# Mutational analysis of a nanobody designed against a pyrophosphokinase

The starting design is a nanobody (VHH) modelled against a helix and neighbouring loop of 2-amino-4-hydroxy-6-hydroxymethyldihydropteridine pyrophosphokinase from Alphaproteobacteria. All structures and outcomes here are computational predictions, not laboratory measurements.

Target: MSLIALGSNLPGPGGSPRETVTAALEALPAQGIRVVACSAWYRSAPVPPSDQPWFVNGVARVAGPPDLTPADLLARLHAVEAAFGRRRDGTRNAARTLDLDLLDVEGRVLREGAPLLPHPRLTERAFVLLPLADVAPDWRHPVTGRSVSALIADLGPLTGIERMAADGKAPAS

Starting design: QVQLQESGGGLVQAGGSLRLSCAASGNTSSINAMGWYRQAPGKEREFVAAIFRRGFTLYADSVKGRFTISRDNAKNTVYLQMNSLKPEDTAVYYCASLLYDYWGQGTQVTVSS

Computed backbone of the complex, before any changes:
């Protein structure tokens, strides 16, 4: 079981951030990545706090070709990001047309190089853990054995995040 | 249910052009991305091109600059304009939805040298 996170907080060639992450799911098969399941979409405030627009986030369960390495899977995700106009110019924490992150590949633990697995920051992120619970409620952290529900509880009160309706319009401000 | 019907395949000389069409019928409102895959004899099916409802397009590296995908939303039809055809483009071409498992029956394209 492989898990990826999707995020966007800028309009792109797919349209709004919601339309962009939806289009990214549909682009994965062009890279030989089959989508097995996808979470609801969530709106989330930027982390760290900033004036950037809110993100739309989700998590998908995916399957690649047999014998695909984590590095090859990551390279294919980067190809989808590039097709959506992401630039890798060294600017950190900038607003993004599309972010695709690799969270877990069959429970593997990779502590060096790229990718790091499981994603080193997934346990700190409500915008990852909440949609992760939608698609993999029985998932356990491969290092600690902690369940998704326990990891969510560790975050304490959740603010700056909300589950979107199926038709996904931003609330009026 | 969605039905996809390809047309426009045939025999063409290398360097020539061909235009494929894919007409979609049925409940197409849920389909955002449609495109083309191809399969040569003895090879695995491979992605060729896709177009999204809002006009965003994707292409395999092997066809970039030679093939152009387009759609006519009023006719629920997707087109693949294939220029500068090469013998290695010979395959059965399938129209498909990218995310949902709807496939056409395929149309043969043969490029002779």
């Amino acid at each position: 079981m492989s898990l990826i996170a999707l995020g966007s907080n800028l309009p792109g060639p797919g349209g709004s951030p919601r339309e962009t992450v939806t289009a990214a799911l549909e682009a994965l098969p062009a890279q030989g990545i089959r989508v097995v399941a996808c979470s609801a979409w969530y709106r989330s405030a930027p982390v760290p706090p900033s004036d950037q627009p809110w993100f739309v986030n989700g998590v998908a369960r995916v399957a690649g070709p047999p014998d695909l390495t984590p590095a090859d899977l990551l390279a294919r995700l980067h190809a989808v990001e590039a097709a959506f106009g992401r630039r890798r110019d060294g600017t950190r924490n900038a607003a993004r047309t599309l972010d695709l992150d690799l969270l877990d590949v069959e429970g593997r633990v990779l502590r060096e190089g790229a990718p790091l697995l499981p994603h080193p920051r997934l346990t700190e992120r409500a915008f990852v853990l909440l949609p992760l619970a939608d698609v993999a409620p029985d998932w356990r952290h491969p290092v600690t054995g902690r369940s998704v529900s326990a990891l969510i509880a560790d975050l304490g009160p959740l603010t700056g995040i909300e589950r979107m309706a199926a038709d996904g319009k931003a609330p009026a401000s | 249910q969605v039905q996809l019907q390809e047309s426009g395949g045939g025999l063409v000389q290398a360097g020539g052009s061909l235009r494929l069409s894919c007409a979609a019928s049925g409940n197409t409102s849920s389909i955002n991305a449609m495109g083309w895959y191809r399969q040569a004899p003895g090879k695995e099916r491979e992605f060729v091109a896709a177009i999204f409802r809002r006009g965003f397009t994707l292409y395999a590296d092997s066809v970039k600059g030679r093939f152009t995908i387009s759609r006519d939303n009023a006719k629920n039809t997707v087109y693949l304009q294939m220029n500068s055809l090469k013998p290695e483009d010979t395959a059965v071409y399938y129209c498909a939805s990218l995310l949902y498992d709807y496939w056409g029956q395929g149309t043969q394209v043969t490029v002779s040298s």

Residues are numbered sequentially along each chain, not by an antibody scheme. In the binder's CDR2, Phe52 lies against target Ala23, Glu26 and Ala27, Arg54 forms a salt bridge with Glu19, Phe56 covers Pro13, Ala83 and Phe84, and Leu58 meets Ala27. Asn32 in CDR1 hydrogen-bonds to target Glu26, Leu99 in CDR3 touches Glu26 and Val35, and framework Phe47 rests on Ala30. This design is the first lead.

## 1. Position 52

Leucine in place of Phe52 is predicted to yield a looser binder. The CDR2 ring spans target Ala23, Glu26 and Ala27, whereas the mutant has no reliable placement. A flat ring may cover this shallow helical surface better here.

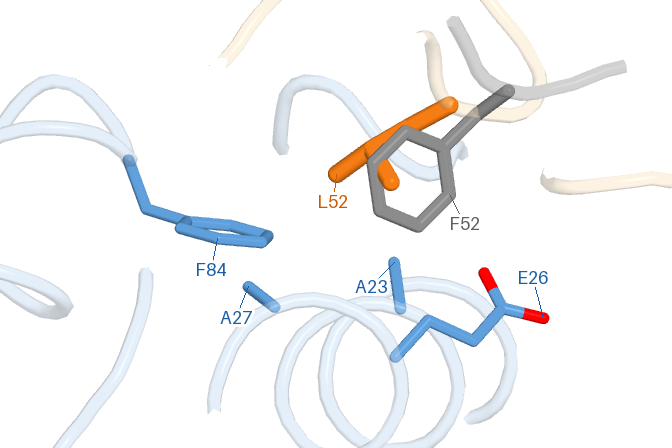
Leucine in place of Phe52 near target Ala23, Glu26 and Ala27, with the old side chain gray, the new one orange and target residues blue. Dashes in these pictures mark polar contacts in a single prediction; only those that persist from model to model count as bonds in the text.

## 2. Position 99

When introduced into CDR3, tyrosine in place of Leu99 improves predicted binding. It keeps target Glu26 and Val35, adds Leu25, Pro171 and Ala172, and hydrogen-bonds to the Ala172 backbone. The longer reach of a ring with a polar tip probably helps. This candidate becomes the current lead.

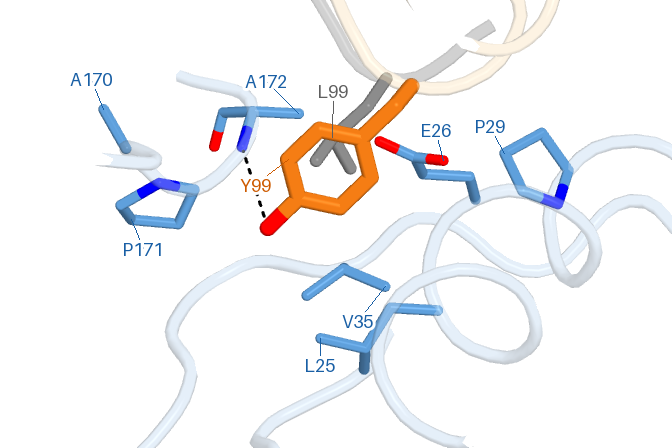
Tyrosine in place of Leu99, with target Leu25, Glu26, Val35, Pro171 and Ala172.

## 3. Positions 32, 56 and 98

Swapping in isoleucine for Asn32, leucine for Phe56 and glycine for Leu98 is expected to leave a stronger binder. Ile32 trades a hydrogen bond with target Glu26 for packing against Glu19, Thr22 and Ala23. Leu56 keeps Pro13 and Phe84 but releases Ala83. Where Leu98 only grazed the helix, the Gly98 backbone hydrogen-bonds to Glu26.

The binder also shifts: Ala33 meets target Glu26, framework Tyr37 and Phe47 settle against Pro29, Tyr37 loses its hydrogen bond to the Pro29 backbone, and Tyr99 leaves Val35. No mutation can be credited individually, and all three enter the current lead.

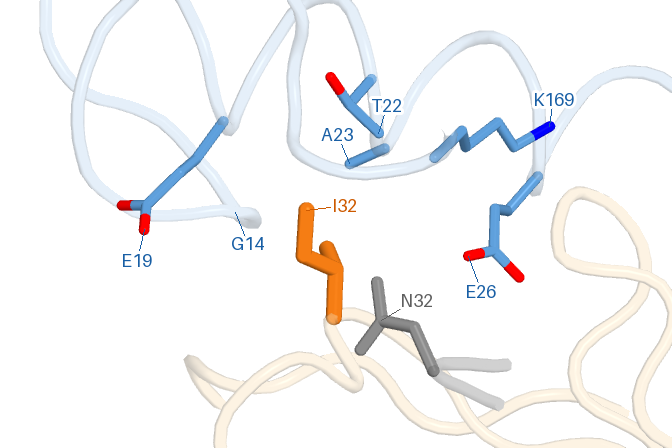
Isoleucine in place of Asn32, with target Glu19, Thr22, Ala23 and Glu26.

## 4. Position 33

Glutamate in place of Ala33 yields a much looser binder by prediction. The CDR1 alanine sits against target Glu26, and the mutant cannot be placed reliably. Crowding and repulsion between carboxylates are likely causes.

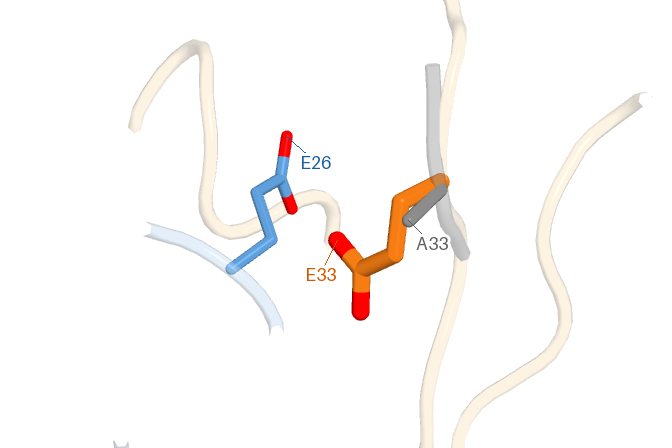
Glutamate in place of Ala33, overlaid on the earlier pose beside target Glu26.

## 5. Positions 54, 99 and 100

Introduced together, leucine in place of Arg54, leucine in place of Tyr99 and phenylalanine in place of Tyr100 impair predicted binding. In the current lead, Arg54 lies against target Pro13 and Gly15, with a backbone hydrogen bond to Pro13. Leu54 loses only Gly15. Leu99 keeps Leu25 and Glu26 but gives up Thr22 and Cys38, and its backbone bonds to Glu26 while that of Gly98 lets go. Position 100 grazes Pro29 instead of Glu26. Reduced packing may contribute, but the effects cannot be separated.

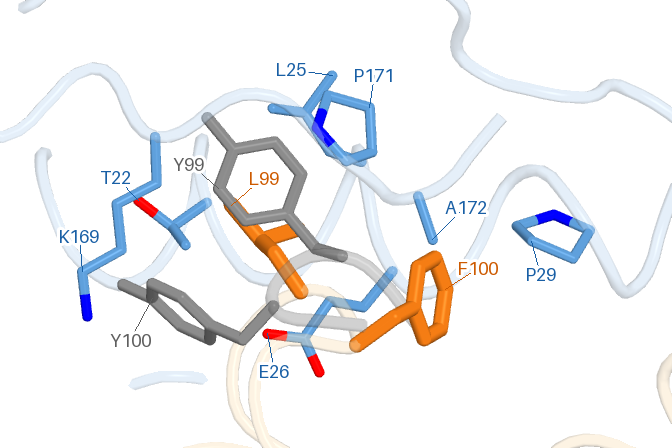
Leucine in place of Tyr99 and phenylalanine in place of Tyr100, with target Thr22, Leu25, Glu26 and Pro29.

## 6. Position 33

Swapping in serine for Ala33 is predicted to leave a stronger binder. Alanine merely touches target Glu26, whereas serine hydrogen-bonds to it through both backbone and side chain. Tyr99 regains Val35, while Gly98 loses its bond to Glu26. A small donor apparently suits the carboxylate, and Ser33 joins the current lead.

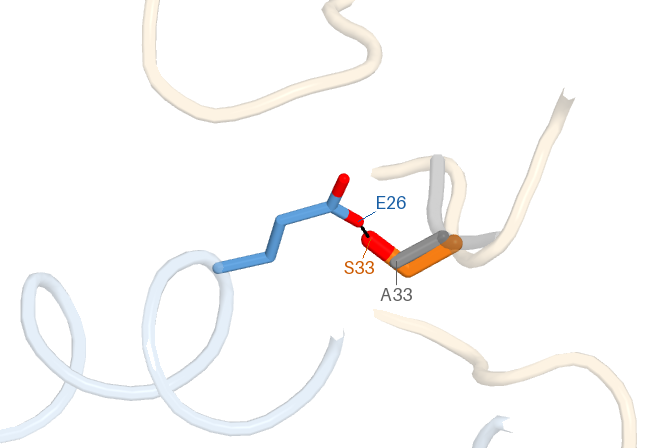
Serine in place of Ala33, beside target Glu26.

## 7. Positions 52, 54 and 99

Isoleucine in place of Phe52, glycine in place of Arg54 and leucine in place of Tyr99 yield a binder predicted to be roughly equivalent to the current lead. Ile52 keeps target Pro13 and Ala23 but exchanges Glu26 and Ala27 for Phe84. Gly54 leaves Pro13 and Gly15, and its backbone bonds to Arg87. Leu99 retains Leu25, Glu26 and Val35, while Ser33 gains packing against Glu26 and Tyr100 against Pro29. Gains may offset losses, and the lead is unchanged.

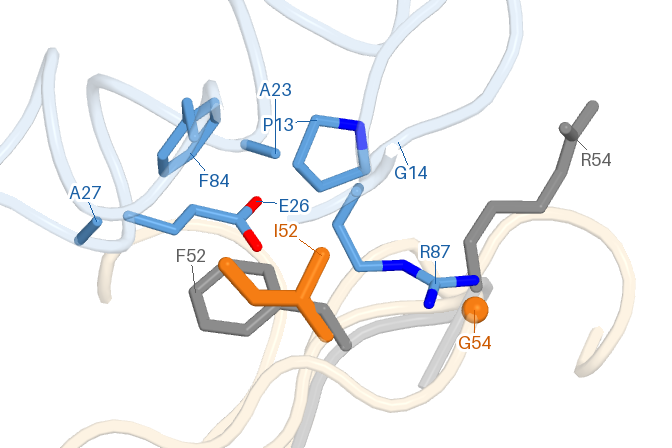
Isoleucine in place of Phe52 and glycine in place of Arg54, with target Pro13, Ala23, Phe84 and Arg87.

## 8. Positions 30, 54 and 98

When introduced, lysine in place of Ser30, glycine in place of Arg54 and leucine in place of Gly98 severely impair predicted binding. Ser30 in CDR1 has no persistent partner, Arg54 holds target Pro13 and Gly15, and Gly98 skims Glu26. The mutant has no dependable pose, so the cause is unresolved. Gly54 was tolerated in candidate 7.

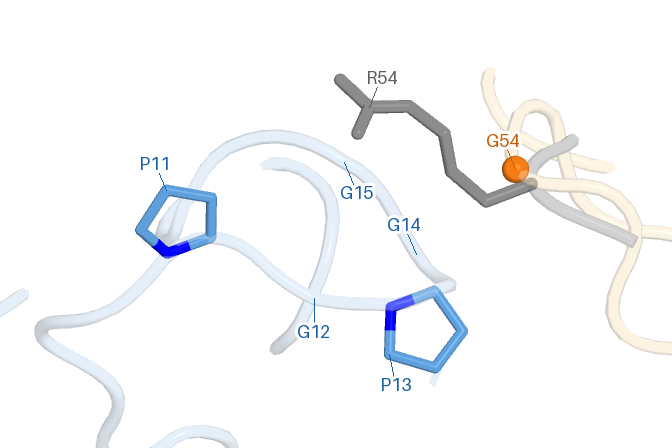
Glycine in place of Arg54, beside the target loop from Pro11 to Gly15.

## 9. Position 52

Swapping in isoleucine for Phe52 alone is expected to leave a far weaker binder. The ring bridges target Pro13 and the helix at Ala23, Glu26 and Ala27, and no convincing pose emerges without it. Its replacement in candidate 7 therefore seems to depend on the accompanying mutations, perhaps on the flexibility of Gly54.

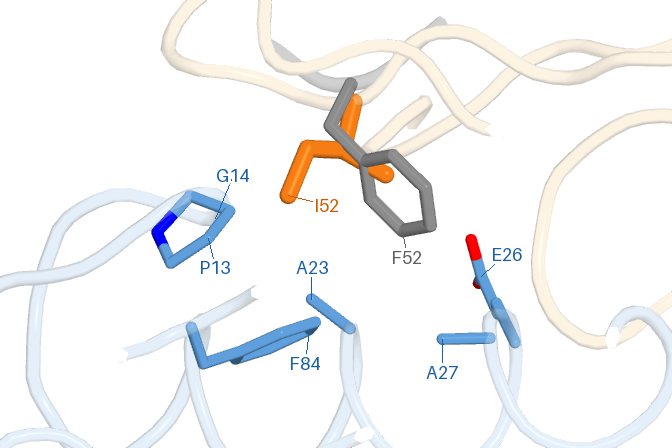
Isoleucine in place of Phe52, overlaid on the earlier pose with target Pro13, Ala23, Glu26 and Ala27.

## 10. Position 30

Asparagine in place of Ser30 is predicted to yield a much looser binder. Neither residue makes lasting target contact, but binder Arg53 loses its hydrogen bond to the target Gly14 backbone. The effect may be indirect, through CDR1 conformation.

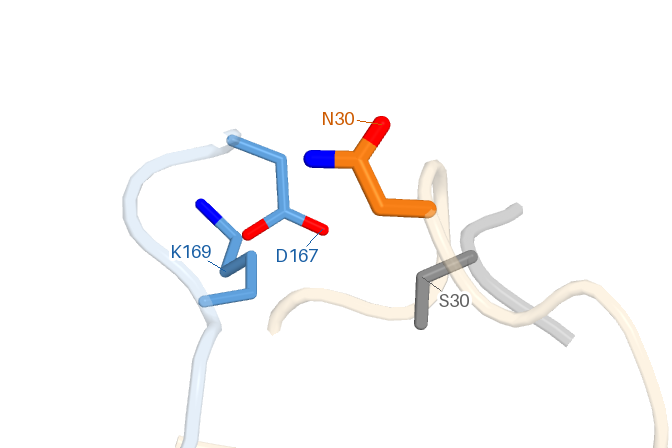
Asparagine in place of Ser30, with target Asp167 and Lys169.

## 11. Positions 33, 56 and 98

Introduced together, alanine in place of Ser33, phenylalanine in place of Leu56 and arginine in place of Gly98 greatly impair predicted binding. The mutant's placement is uncertain. Alanine removes the hydroxyl that bonds to target Glu26, phenylalanine adds bulk at Pro13 and Phe84, and arginine adds a long chain near Glu26. Ala33 and Phe56 occur in earlier leads, which casts suspicion on Arg98 without isolating it.

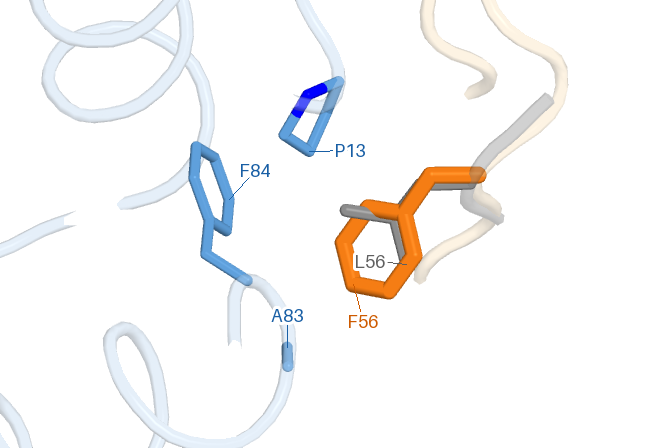
Phenylalanine in place of Leu56, overlaid on the earlier pose with target Pro13, Ala83 and Phe84.

## 12. Position 53

Swapping in leucine for Arg53 leaves a far weaker binder by prediction. This CDR2 arginine forms a salt bridge with target Glu19 and a hydrogen bond to the Gly14 backbone. Leucine's side chain can supply neither, which probably explains the lack of a reliable pose.

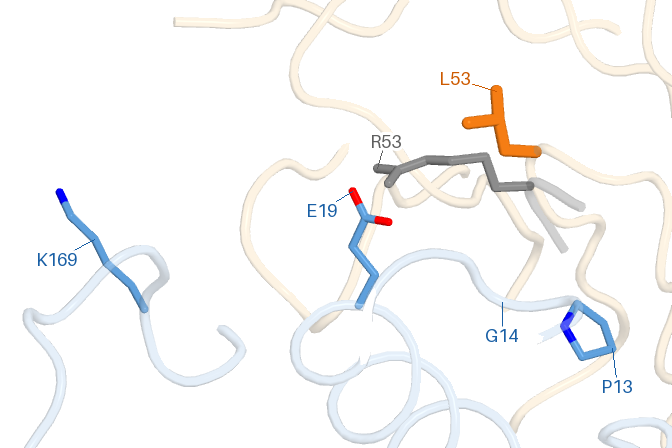
Leucine in place of Arg53, with target Pro13, Gly14 and Glu19.

## 13. Position 54

Asparagine in place of Arg54 is expected to yield a much looser binder. It still touches target Pro13 but loses the backbone hydrogen bond and the Gly15 contact, while Leu56 gains Ala83. CDR2 may be slipping from the target loop with no substitute anchor such as the Arg87 bond of candidate 7.

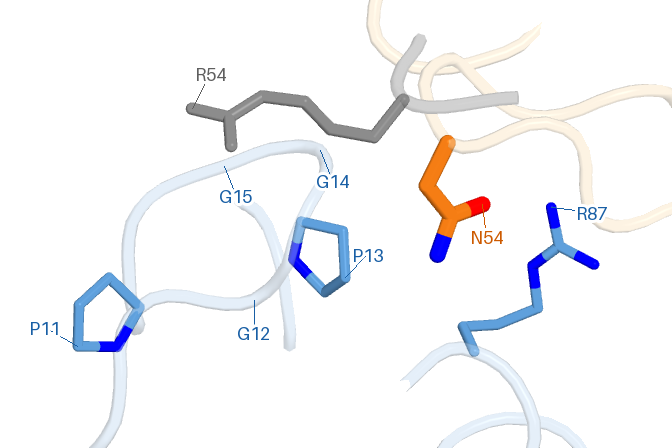
Asparagine in place of Arg54, with target Pro13, Gly15 and Arg87.

## 14. Positions 29, 30 and 54

When introduced, aspartate in place of Ser29, tryptophan in place of Ser30 and asparagine in place of Arg54 sharply impair predicted binding. Neither CDR1 serine has a steady target partner, and no trustworthy pose results. Asn54 is costly by itself at target Pro13 and Gly15, so the share of the other mutations is unknown.

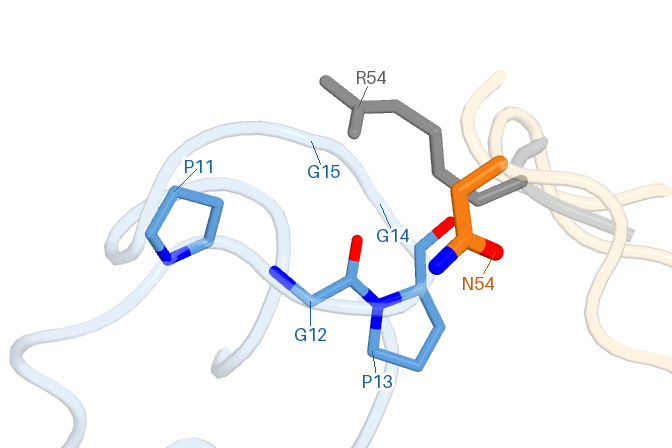
Asparagine in place of Arg54, beside the target loop from Pro11 to Gly15.

## 15. Position 30

Swapping in glutamate for Ser30 is predicted to leave a far weaker binder. The complex becomes poorly defined, although this CDR1 serine has no stable target contact to lose. The contacts do not explain the result.

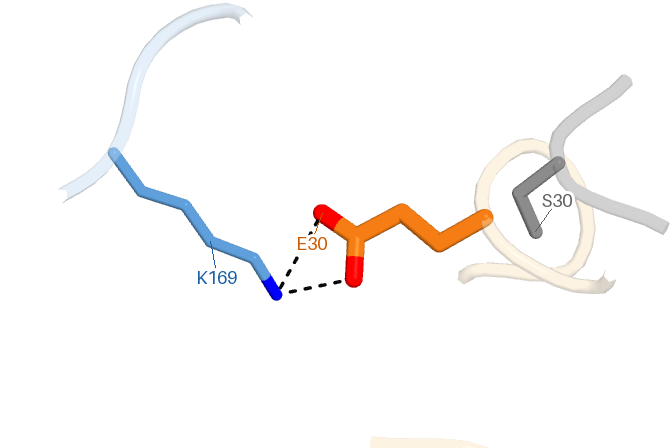
Glutamate in place of Ser30, with target Lys169.

## 16. Position 54

Glutamate in place of Arg54 yields a looser binder by prediction. The backbone bond to target Pro13 and the packing against Pro13 and Gly15 all persist, so contacts do not account for the decline. Charge alone cannot explain this position either, since neutral asparagine fares worse.

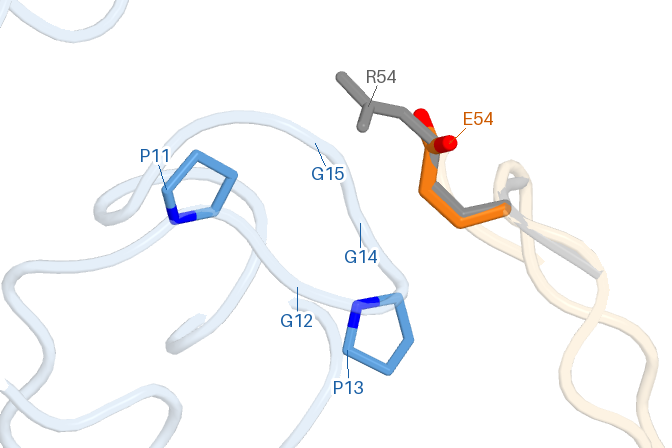
Glutamate in place of Arg54, beside the target loop from Pro11 to Gly15.

## 17. Position 29

When introduced into CDR1, tryptophan in place of Ser29 strongly impairs predicted binding. The serine makes no lasting target contact, yet the mutant has no reliable pose. Contacts offer no explanation, though the bulky ring might disturb the loop.

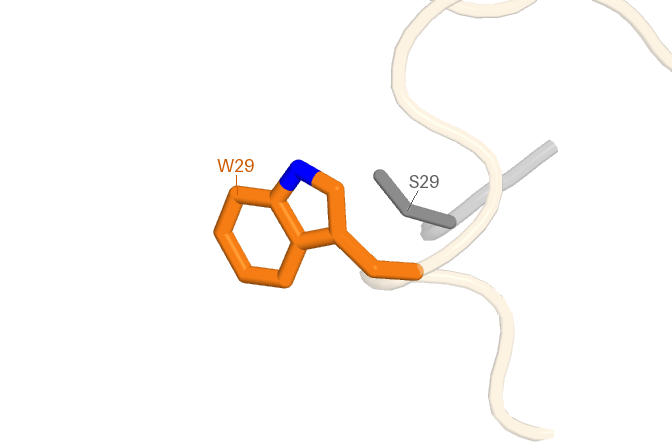
Tryptophan in place of Ser29, with no target residue close enough to draw.

## Final design

Candidate 6 is best overall, carrying Ile32, Ser33, Leu56, Gly98 and Tyr99. Its interface is modelled with confidence, and its predicted binding is far better than that of the starting design.

Final sequence: QVQLQESGGGLVQAGGSLRLSCAASGNTSSIISMGWYRQAPGKEREFVAAIFRRGLTLYADSVKGRFTISRDNAKNTVYLQMNSLKPEDTAVYYCASGYYDYWGQGTQVTVSS

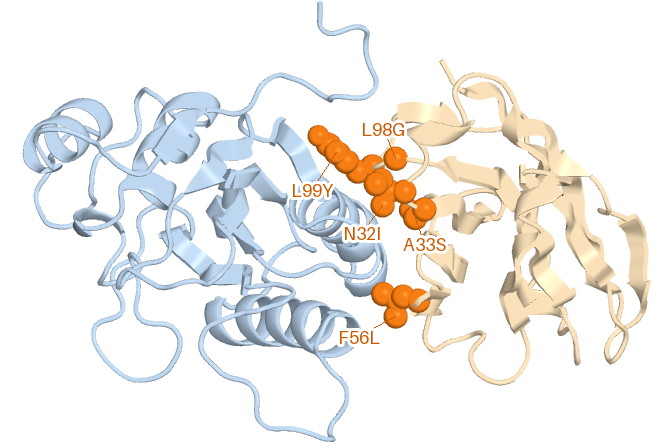
The final complex, with the target pale blue, the binder pale orange and side chains that differ from the start as orange spheres.

## What the target wants from a binder

The predictions favor nonpolar cover along the target helix, with polar partners for its glutamates. Target Glu26 suits a small donor at binder position 33, while Glu19 and the Gly14 backbone suit arginine at 53. Aromatic rings are preferred at 52, across Pro13 and the helix, and at 99, against Leu25, Glu26 and Val35. Arg54 is the best-supported choice at the Pro13 loop. Ile32, Leu56 and Gly98 are favored as a set, and binder Tyr37, Phe47 and Leu58 complete the cover over Ala27, Pro29 and Ala30.

The predictions argue against an acidic residue at 33, an aliphatic one at 53, and isolated replacement of Phe52 or Arg54. They also favor keeping Ser29 and Ser30: despite their lack of steady target contact, every candidate that alters either is predicted to bind far more weakly.